# Substitutions in an antibody Fv against a Marinovum STAS/SEC14 protein

The target was a STAS/SEC14 domain-containing protein from Marinovum.

Target sequence: MRYKFDVDHDRGLFLLRLDGRIGAQDMADLFQELAASPDRKPDQNVFCDLTGLERADLSFTQVMSLTRSRTGFYEQAKEVRVAILAPNDIGFGTARMYLALMQGFDGITADVFRDRAEAARFLAVAPETLRVP

Starting Fv, with heavy (H:) and light (L:) chains each numbered sequentially: VH: EVKLQESGAELVKPGASVKLSCKASGYTFTNYLMDWVKQRPGQGLEWIGNIFPRLGYTNYNEKFKNKATLTVDTSSSTAYMQLSSLTSDDSAVYYCARIPVGPGRKKEDLSDFWGQGTSVTVSS VL: DIVMTQSQKFMSTSVGDRVSITCKASQNVIGAVSWYQQKPGKSPKPLIYWASNRHTGVPDRFTGSRSGTDFTLTISNVQSEDLADYFCEQELDDPLTFGAGTKLELK

Folding the sequences together gives this model.
Amino acid sequence: MRYKFDVDHDRGLFLLRLDGRIGAQDMADLFQELAASPDRKPDQNVFCDLTGLERADLSFTQVMSLTRSRTGFYEQAKEVRVAILAPNDIGFGTARMYLALMQGFDGITADVFRDRAEAARFLAVAPETLRVP
Amino acid sequence: EVKLQESGAELVKPGASVKLSCKASGYTFTNYLMDWVKQRPGQGLEWIGNIFPRLGYTNYNEKFKNKATLTVDTSSSTAYMQLSSLTSDDSAVYYCARIPVGPGRKKEDLSDFWGQGTSVTVSS
Amino acid sequence: DIVMTQSQKFMSTSVGDRVSITCKASQNVIGAVSWYQQKPGKSPKPLIYWASNRHTGVPDRFTGSRSGTDFTLTISNVQSEDLADYFCEQELDDPLTFGAGTKLELK
């Protein structure tokens, strides 16, 4: 299992977990699946959990290219918060690069956290809410 | 309005060096990659490399690693490419191109933008 | 290096026709393929990014599609101003690489 996601409709929260070894194809597959999902909306806050990530095989070029593929979705965001939980260094640098790209979208405020409680405060939810099936 | 203004045509001798410039305006220079591309007459396009001005990171096509040096001056929003040890094979048009990675608020920020190109001619 | 092959160097067409220009990647590039139009003496004009997304201002008659490593630029209802060179480019892995181009000409 490389990724899992769910939507908390009551809180307007998209929950994503990346596990194991993640490369560009895995992210492209995820984005294609989300584009086909009626539940994924651009106004949802985002929690992305990297706790189970063992390796991020994403070059700078690949992160840029993948972000470009999502431009139309991200530009629809209004007052959206994105929290990425990266308790260790695996994926942390890739997450920070992705967040720098998100700064170009006025409707998105994004950050990366080492601590789940801090991510929960950023998203204005209880830490128990930040669970991905 | 996004604009990339490349420097003027160059006529140079073999063995010399030349430094081409690409002045950007109309967008946040440090937030976008600047790519450089070579086109010889009757031939296709070759990617030389790119630079991310915010971080100063460069990526080069191995073919050009010892030929081209990419730099930026963020205070003037200008990208530079120096070509060294020129030969007739270096005679080409050289483009700078901004590739959008995350849109700004304006419509123009969503589009790729290419400069008009700089012609370099190496003659004996 | 990923090779982007445009097997036809020239294609002849007539105004009003539908044409398809193909590009094959030598390995999986996912969908990270762009298409460019270039006229003599001009810089390349971007048409399509990530296989099927039109750039702002590009007419609806230009469409891009993907089947595996095969990428296609289709021009419906060809206009005289569409007569140009067309290049694909993969943007997944360094070095970024271009196809050799396909020149679209009048019959």
């Amino acid at each position: 299992m490389r990724y899992k996601f769910d939507v908390d409709h009551d809180r307007g929260l998209f929950l994503l977990r990346l596990d194991g070894r993640i490369g560009a194809q895995d992210m492209a597959d995820l984005f294609q699946e989300l584009a086909a999902s009626p539940d994924r909306k651009p106004d949802q806050n985002v929690f992305c959990d990297l706790t189970g990530l063992e390796r991020a095989d994403l070059s700078f070029t690949q992160v840029m290219s993948l972000t470009r593929s999502r431009t139309g979705f991200y530009e629809q965001a209004k007052e959206v918060r994105v929290a990425i939980l990266a308790p260790n260094d695996i994926g942390f640098g890739t997450a920070r690069m992705y967040l720098a790209l998100m700064q170009g979208f006025d409707g998105i405020t994004a950050d990366v956290f080492r601590d789940r409680a801090e991510a929960a405060r950023f998203l204005a939810v209880a830490p128990e809410t930040l669970r991905v099936p | 309005e996004v604009k990339l203004q490349e420097s003027g045509a160059e006529l140079v001798k073999p063995g010399a060096s030349v430094k081409l410039s690409c002045k950007a305006s109309g967008y946040t220079f440090t937030n976008y990659l600047m790519d450089w591309v070579k086109q010889r007459p009757g031939q296709g396009l070759e990617w030389i490399g790119n630079i991310f001005p915010r971080l100063g990171y460069t990526n080069y096509n191995e073919k050009f690693k010892n030929k081209a040096t990419l730099t930026v001056d963020t205070s003037s929003s200008t990208a530079y490419m120096q070509l060294s040890s020129l030969t007739s094979d270096d005679s080409a048009v050289y483009y700078c191109a901004r590739i959008p990675v995350g849109p700004g608020r304006k419509k123009e920020d969503l589009s790729d933008f290419w400069g008009q190109g700089t012609s370099v001619t190496v003659s004996s | 290096d990923i090779v982007m092959t445009q097997s036809q160097k020239f294609m002849s067409t007539s105004v009003g026709d539908r044409v398809s220009i193909t590009c094959k990647a030598s390995q999986n590039v996912i969908g990270a393929v762009s298409w460019y139009q270039q006229k003599p003496g001009k810089s390349p004009k971007p048409l399509i990014y990530w296989a099927s997304n039109r750039h702002t201002g590009v007419p609806d008659r230009f469409t891009g599609s993907r089947s595996g490593t095969d990428f296609t630029l289709t021009i419906s209802n060809v206009q005289s101003e569409d007569l140009a060179d067309y290049f694909c480019e993969q943007e997944l892995d360094d070095p970024l690489t271009f196809g050799a181009g396909t020149k679209l000409e009048l019959k």

All structures and binding changes were computational predictions, not measurements.

## H:P103→G and H:L110→R

The CDR-H3 substitutions H:P103→G and H:L110→R were predicted to stabilize the complex relative to the starting Fv. H:L110 had rested against target E75, and arginine kept that contact while adding a salt bridge. H:G103 gave up the proline's packing against target F105, but neighboring H:G104 gained a backbone hydrogen bond to target G104, perhaps because the loop was more flexible. Either substitution could have supplied the gain, and the mutant became the current lead.

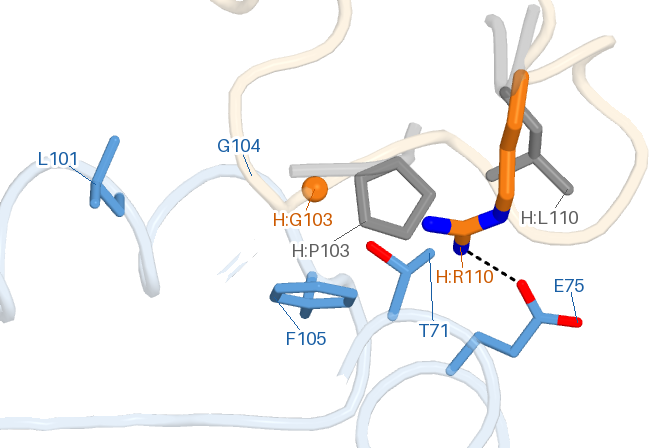
H:P103→G and H:L110→R near target T71, E75, L101, G104 and F105, with old side chains gray, new ones orange and target residues blue. Here and below, any dashes link polar atoms that lie close in one sampled model; the text counts only contacts that most of the models share.

## L:A32→Y and L:E91→K

Combining L:A32→Y with L:E91→K was predicted to destabilize the complex strongly. In CDR-L3, lysine kept the backbone hydrogen bond to target S65 but replaced a salt bridge to target R68 with a probably repulsive pairing of positive charges. In CDR-L1, the tyrosine lay against target S65 and S69, while L:W50 lost its packing with target S65 and L66, suggesting crowding. Neither substitution was kept.

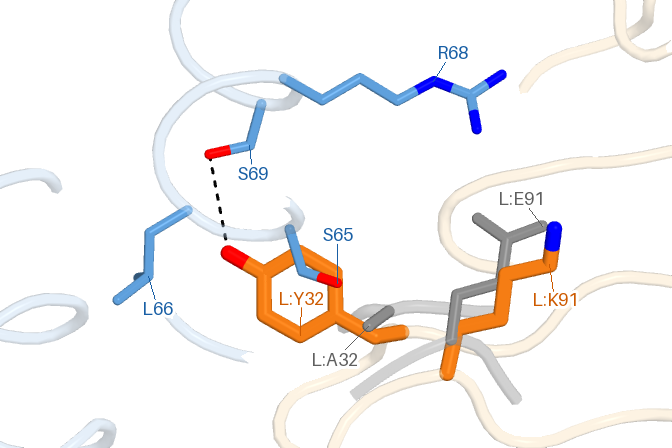
L:A32→Y and L:E91→K beside target S65, L66, R68 and S69.

## H:R54→I and L:W50→L

A large destabilization was predicted for H:R54→I with L:W50→L, and the current lead stood. Isoleucine in CDR-H2 could not reproduce the arginine's hydrogen bond to the backbone of target A100. In CDR-L2, the broad tryptophan ring had covered target S65, L66 and S69, whereas leucine met R68 and S69. The binder also shifted, forming some new hydrogen bonds but losing the one between H:G104 and target G104.

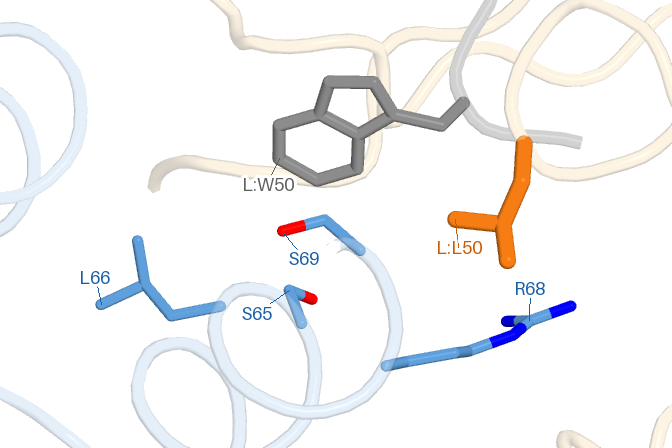
L:W50→L with target S65, L66, R68 and S69.

## H:G102→D and H:G104→A

The mutant carrying H:G102→D and H:G104→A was predicted to destabilize the complex and was set aside. Aspartate leaned against target G104, where the glycine it replaced had only grazed target T67, T71 and F105. Alanine exchanged the backbone hydrogen bond to target G104 for contact with F105. Packing was also lost between H:V101 and target M64 and between H:R110 and target E75, so replacing both glycines may have distorted CDR-H3.

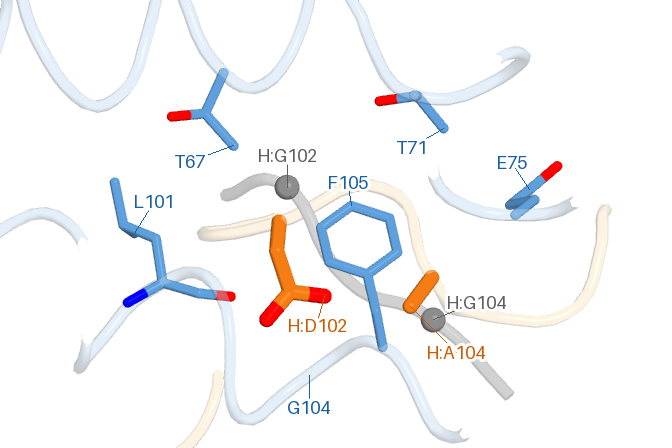
H:G102→D and H:G104→A among target T67, T71, E75, L101, G104 and F105.

## H:I99→F and H:P100→S

Together, H:I99→F and H:P100→S were predicted to destabilize the complex markedly and were not retained. Both original CDR-H3 residues had lightly touched target R68. Phenylalanine now met target M64, and serine made a backbone hydrogen bond to R68. Other hydrogen bonds appeared, but H:R54 lost its bond to target A100, and light-chain packing against target A24 and Q62 disappeared. This mixed exchange did not readily explain so large a penalty.

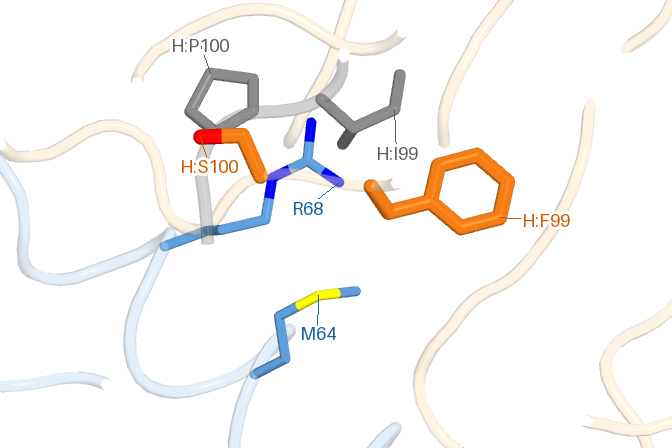
H:I99→F and H:P100→S next to target M64 and R68.

## H:V101→T and H:G104→N

Predicted stability was essentially unchanged by H:V101→T and H:G104→N, so the current lead remained. Threonine, similar in shape to valine but more polar, stayed against target L101 while losing M64. Asparagine lost the backbone hydrogen bond to target G104. A new hydrogen bond from H:R54 to target Q103 may have offset these losses.

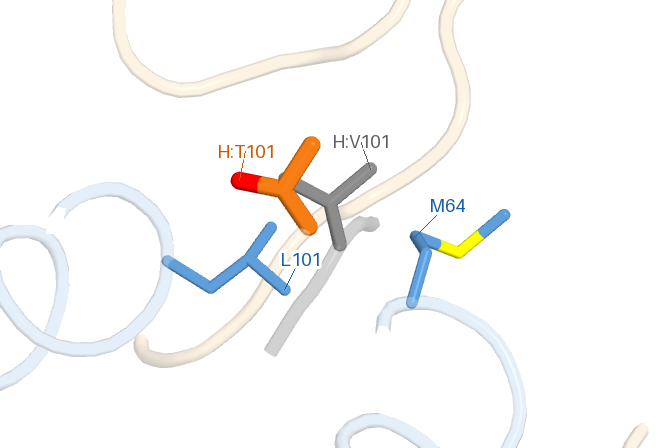
H:V101→T with target M64 and L101.

## H:L55→I and H:R105→G

The pair H:L55→I and H:R105→G was predicted to stabilize the complex, and both entered the current lead. In CDR-H2, leucine had sat against target A100, whereas isoleucine only brushed F60 and A100. In CDR-H3, glycine removed a salt bridge to target D106. These thinner contacts did not account for the improvement, although they suggested that the salt bridge was dispensable.

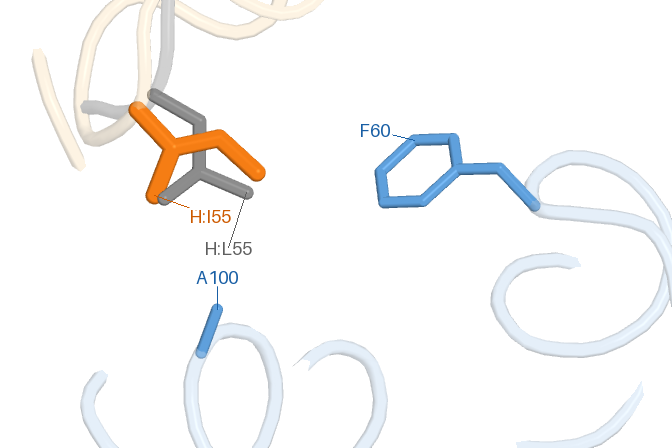
H:L55→I beside target F60 and A100.

## H:L33→Y and L:D93→G

Severe destabilization was predicted when H:L33→Y accompanied L:D93→G, and the mutant was dropped. In the current lead, H:L33 of CDR-H1 made hydrophobic contact with target M64, and L:D93 of CDR-L3 hydrogen-bonded to target Q62. The mutant could not be placed reliably on the target, leaving its contacts unknown. A bulky ring near M64 and removal of the hydrogen-bonding aspartate were both plausible causes.

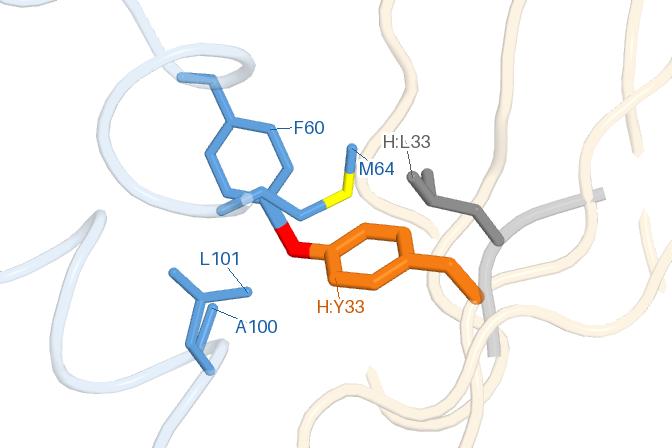
H:L33→Y with target F60, M64, A100 and L101.

## H:K107→G and L:D94→E

With H:K107→G and L:D94→E, the complex was predicted to be about as stable as before. The CDR-H3 lysine had only skimmed target E75, so glycine removed little direct contact. In CDR-L3, the longer glutamate preserved the hydrogen bond to target T61 and added packing there. However, hydrogen bonds from H:N59 to target T61 and from H:G104 to target G104 were lost. Neither substitution was carried forward.

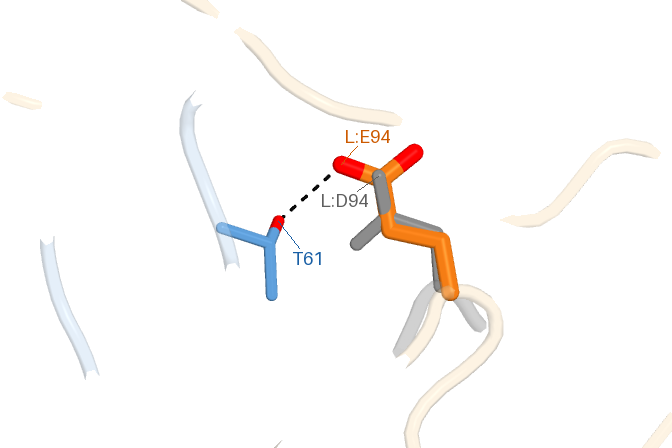
L:D94→E next to target T61.

## H:L33→Y and L:A32→V

Pairing H:L33→Y with L:A32→V was predicted to destabilize the complex greatly, leaving the current lead in place. The leucine had contacted target M64 and the alanine had just reached target S65, but no trustworthy binding arrangement emerged for their replacements. Tyrosine at H:33 had now fared poorly with different partners, making it the likely cause, although it was never tested alone.

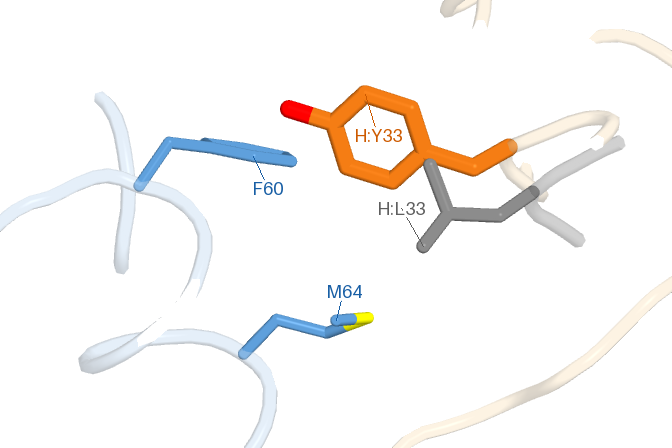
H:L33→Y near target F60 and M64, with the mutant overlaid on the earlier design's pose.

## H:L33→R and L:E91→N

Stabilization was predicted for H:L33→R with L:E91→N, and this mutant became the current lead. Arginine maintained the contact with target M64, presumably through its flexible hydrocarbon stem. Asparagine retained the backbone hydrogen bond to target S65 and gave up the salt bridge to R68, but unlike the earlier lysine it placed no positive charge there. L:D94 also gained packing against target T61. The contacts did not reveal which substitution mattered more.

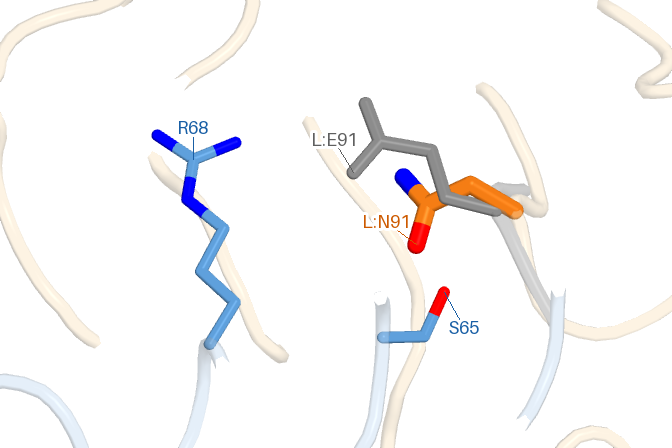
L:E91→N beside target S65 and R68.

## H:I55→V and H:G104→N

The substitutions H:I55→V and H:G104→N had little effect on predicted stability and were not adopted. In the current lead, H:I55 had settled against target F60 and A100, which the shorter valine scarcely reached. Asparagine again removed the backbone hydrogen bond to target G104. Neither that bond nor close packing at H:55 therefore appeared essential.

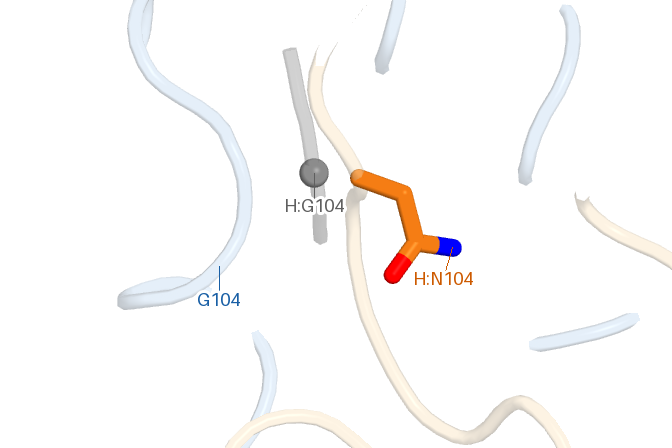
H:G104→N opposite target G104.

## H:R33→M and H:G104→Y

Introducing H:R33→M and H:G104→Y was predicted to be roughly neutral, and the current lead was retained. Methionine kept the contact with target M64 and also reached F60. Tyrosine traded the backbone bond to target G104 for packing against A100 and G104 and a hydrogen bond to the A100 backbone. Losses may have balanced these gains, since H:R54 no longer bonded to that backbone and H:F52 lost its packing with target F60 and L101.

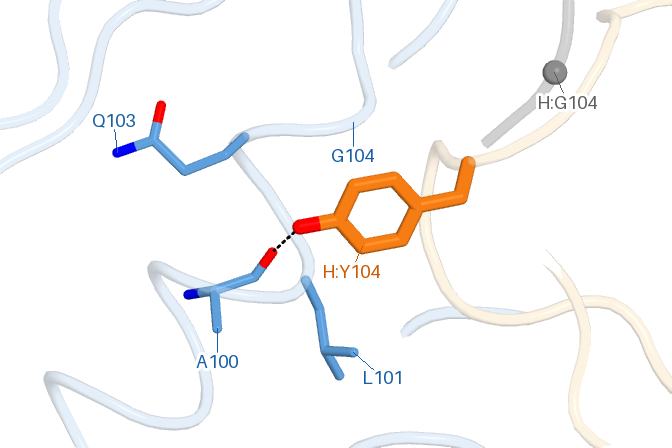
H:G104→Y with target A100, L101, Q103 and G104, the old binder superposed on the new pose.

## H:Y57→D and H:G105→Y

The combination of H:Y57→D and H:G105→Y was predicted to destabilize the complex sharply and was discarded. Aspartate remained against target F60, but it put a charge beside a hydrophobic ring that the CDR-H2 tyrosine had probably suited better. Nearby H:N59 lost its hydrogen bond to target T61. H:Y105 added packing and a hydrogen bond to target T71, where glycine had made no lasting contact, yet these did not rescue the mutant.

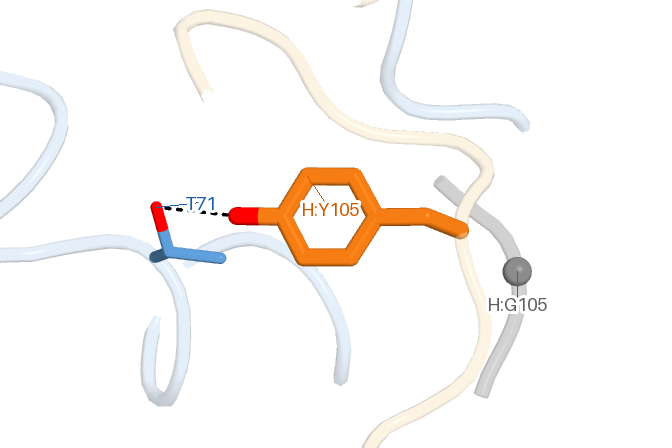
H:G105→Y near target T71, with the old binder superposed on the new pose.

## H:G105→Q and H:D112→W

A large loss of stability was predicted for H:G105→Q with H:D112→W, so neither was kept. Like glycine, glutamine at H:105 made no persistent target contact. Tryptophan at H:112, further along CDR-H3, replaced the salt bridge to target R68 with a glancing touch, making it the likelier cause. Despite some gains elsewhere, CDR-H2 also lost contacts with target F60, T61 and Q103.

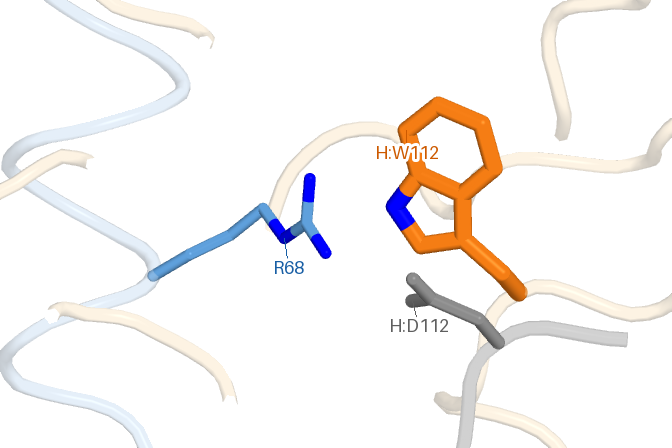
H:D112→W beside target R68.

## H:R110→Q and L:A32→G

No appreciable change in stability was predicted for H:R110→Q with L:A32→G, and the current lead stood. Glutamine lay against target T71 and E75 without the arginine's salt bridge to E75, while glycine removed only a faint contact with target S65. A long polar side chain thus seemed adequate at H:110 even without a charge.

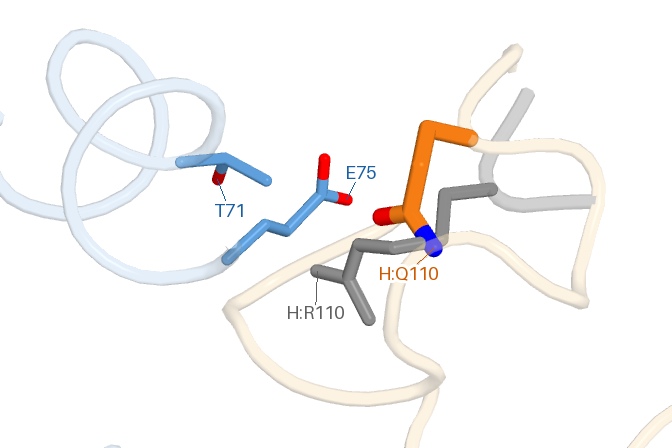
H:R110→Q with target T71 and E75.

## The final design and what the predictions favored

The best design was the mutant that introduced H:L33→R and L:E91→N, which also carried H:L55→I, H:P103→G, H:R105→G and H:L110→R. Its complex was predicted to be far more stable than that of the starting Fv.

Final sequence: VH: EVKLQESGAELVKPGASVKLSCKASGYTFTNYRMDWVKQRPGQGLEWIGNIFPRIGYTNYNEKFKNKATLTVDTSSSTAYMQLSSLTSDDSAVYYCARIPVGGGGKKEDRSDFWGQGTSVTVSS VL: DIVMTQSQKFMSTSVGDRVSITCKASQNVIGAVSWYQQKPGKSPKPLIYWASNRHTGVPDRFTGSRSGTDFTLTISNVQSEDLADYFCEQNLDDPLTFGAGTKLELK

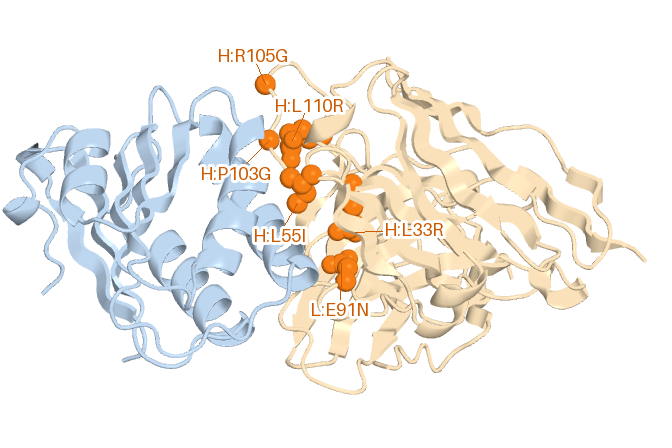
The final complex, with the target pale blue, the binder pale orange and side chains that differ from the start as orange spheres.

The predictions favored nonpolar cover for target F60, M64, A100 and L101, supplied by aromatic H:F52 and H:Y57, aliphatic H:I55 and H:V101, and probably the stem of H:R33. Position H:33 accepted the flexible, nonaromatic side chains of leucine, arginine and methionine. In the light chain, the broad ring of L:W50 covered target S65, L66 and S69, while L:I30 met target A24, Q25 and A28.

Among the polar sites, target R68 appeared to prefer an acidic partner at H:112, with H:P100 and L:Y49 packed alongside, while neutral asparagine sufficed at L:91. H:N59 and L:D94 hydrogen-bonded to target T61, L:D93 to target Q62, and H:R54 to the backbone of target A100. Arginine or glutamine at H:110 suited target T71 and E75. The favored CDR-H3 was rich in glycine, although H:104 tolerated asparagine and tyrosine.

The predictions argued against tyrosine at H:33, a positive charge at L:91, aspartate at H:57, a smaller side chain at L:50 and loss of the acid at H:112. They also disfavored the joint replacements tried at H:99 and H:100 and at H:102 and H:104. Because every mutant carried two substitutions, these preferences for individual positions remained inferences.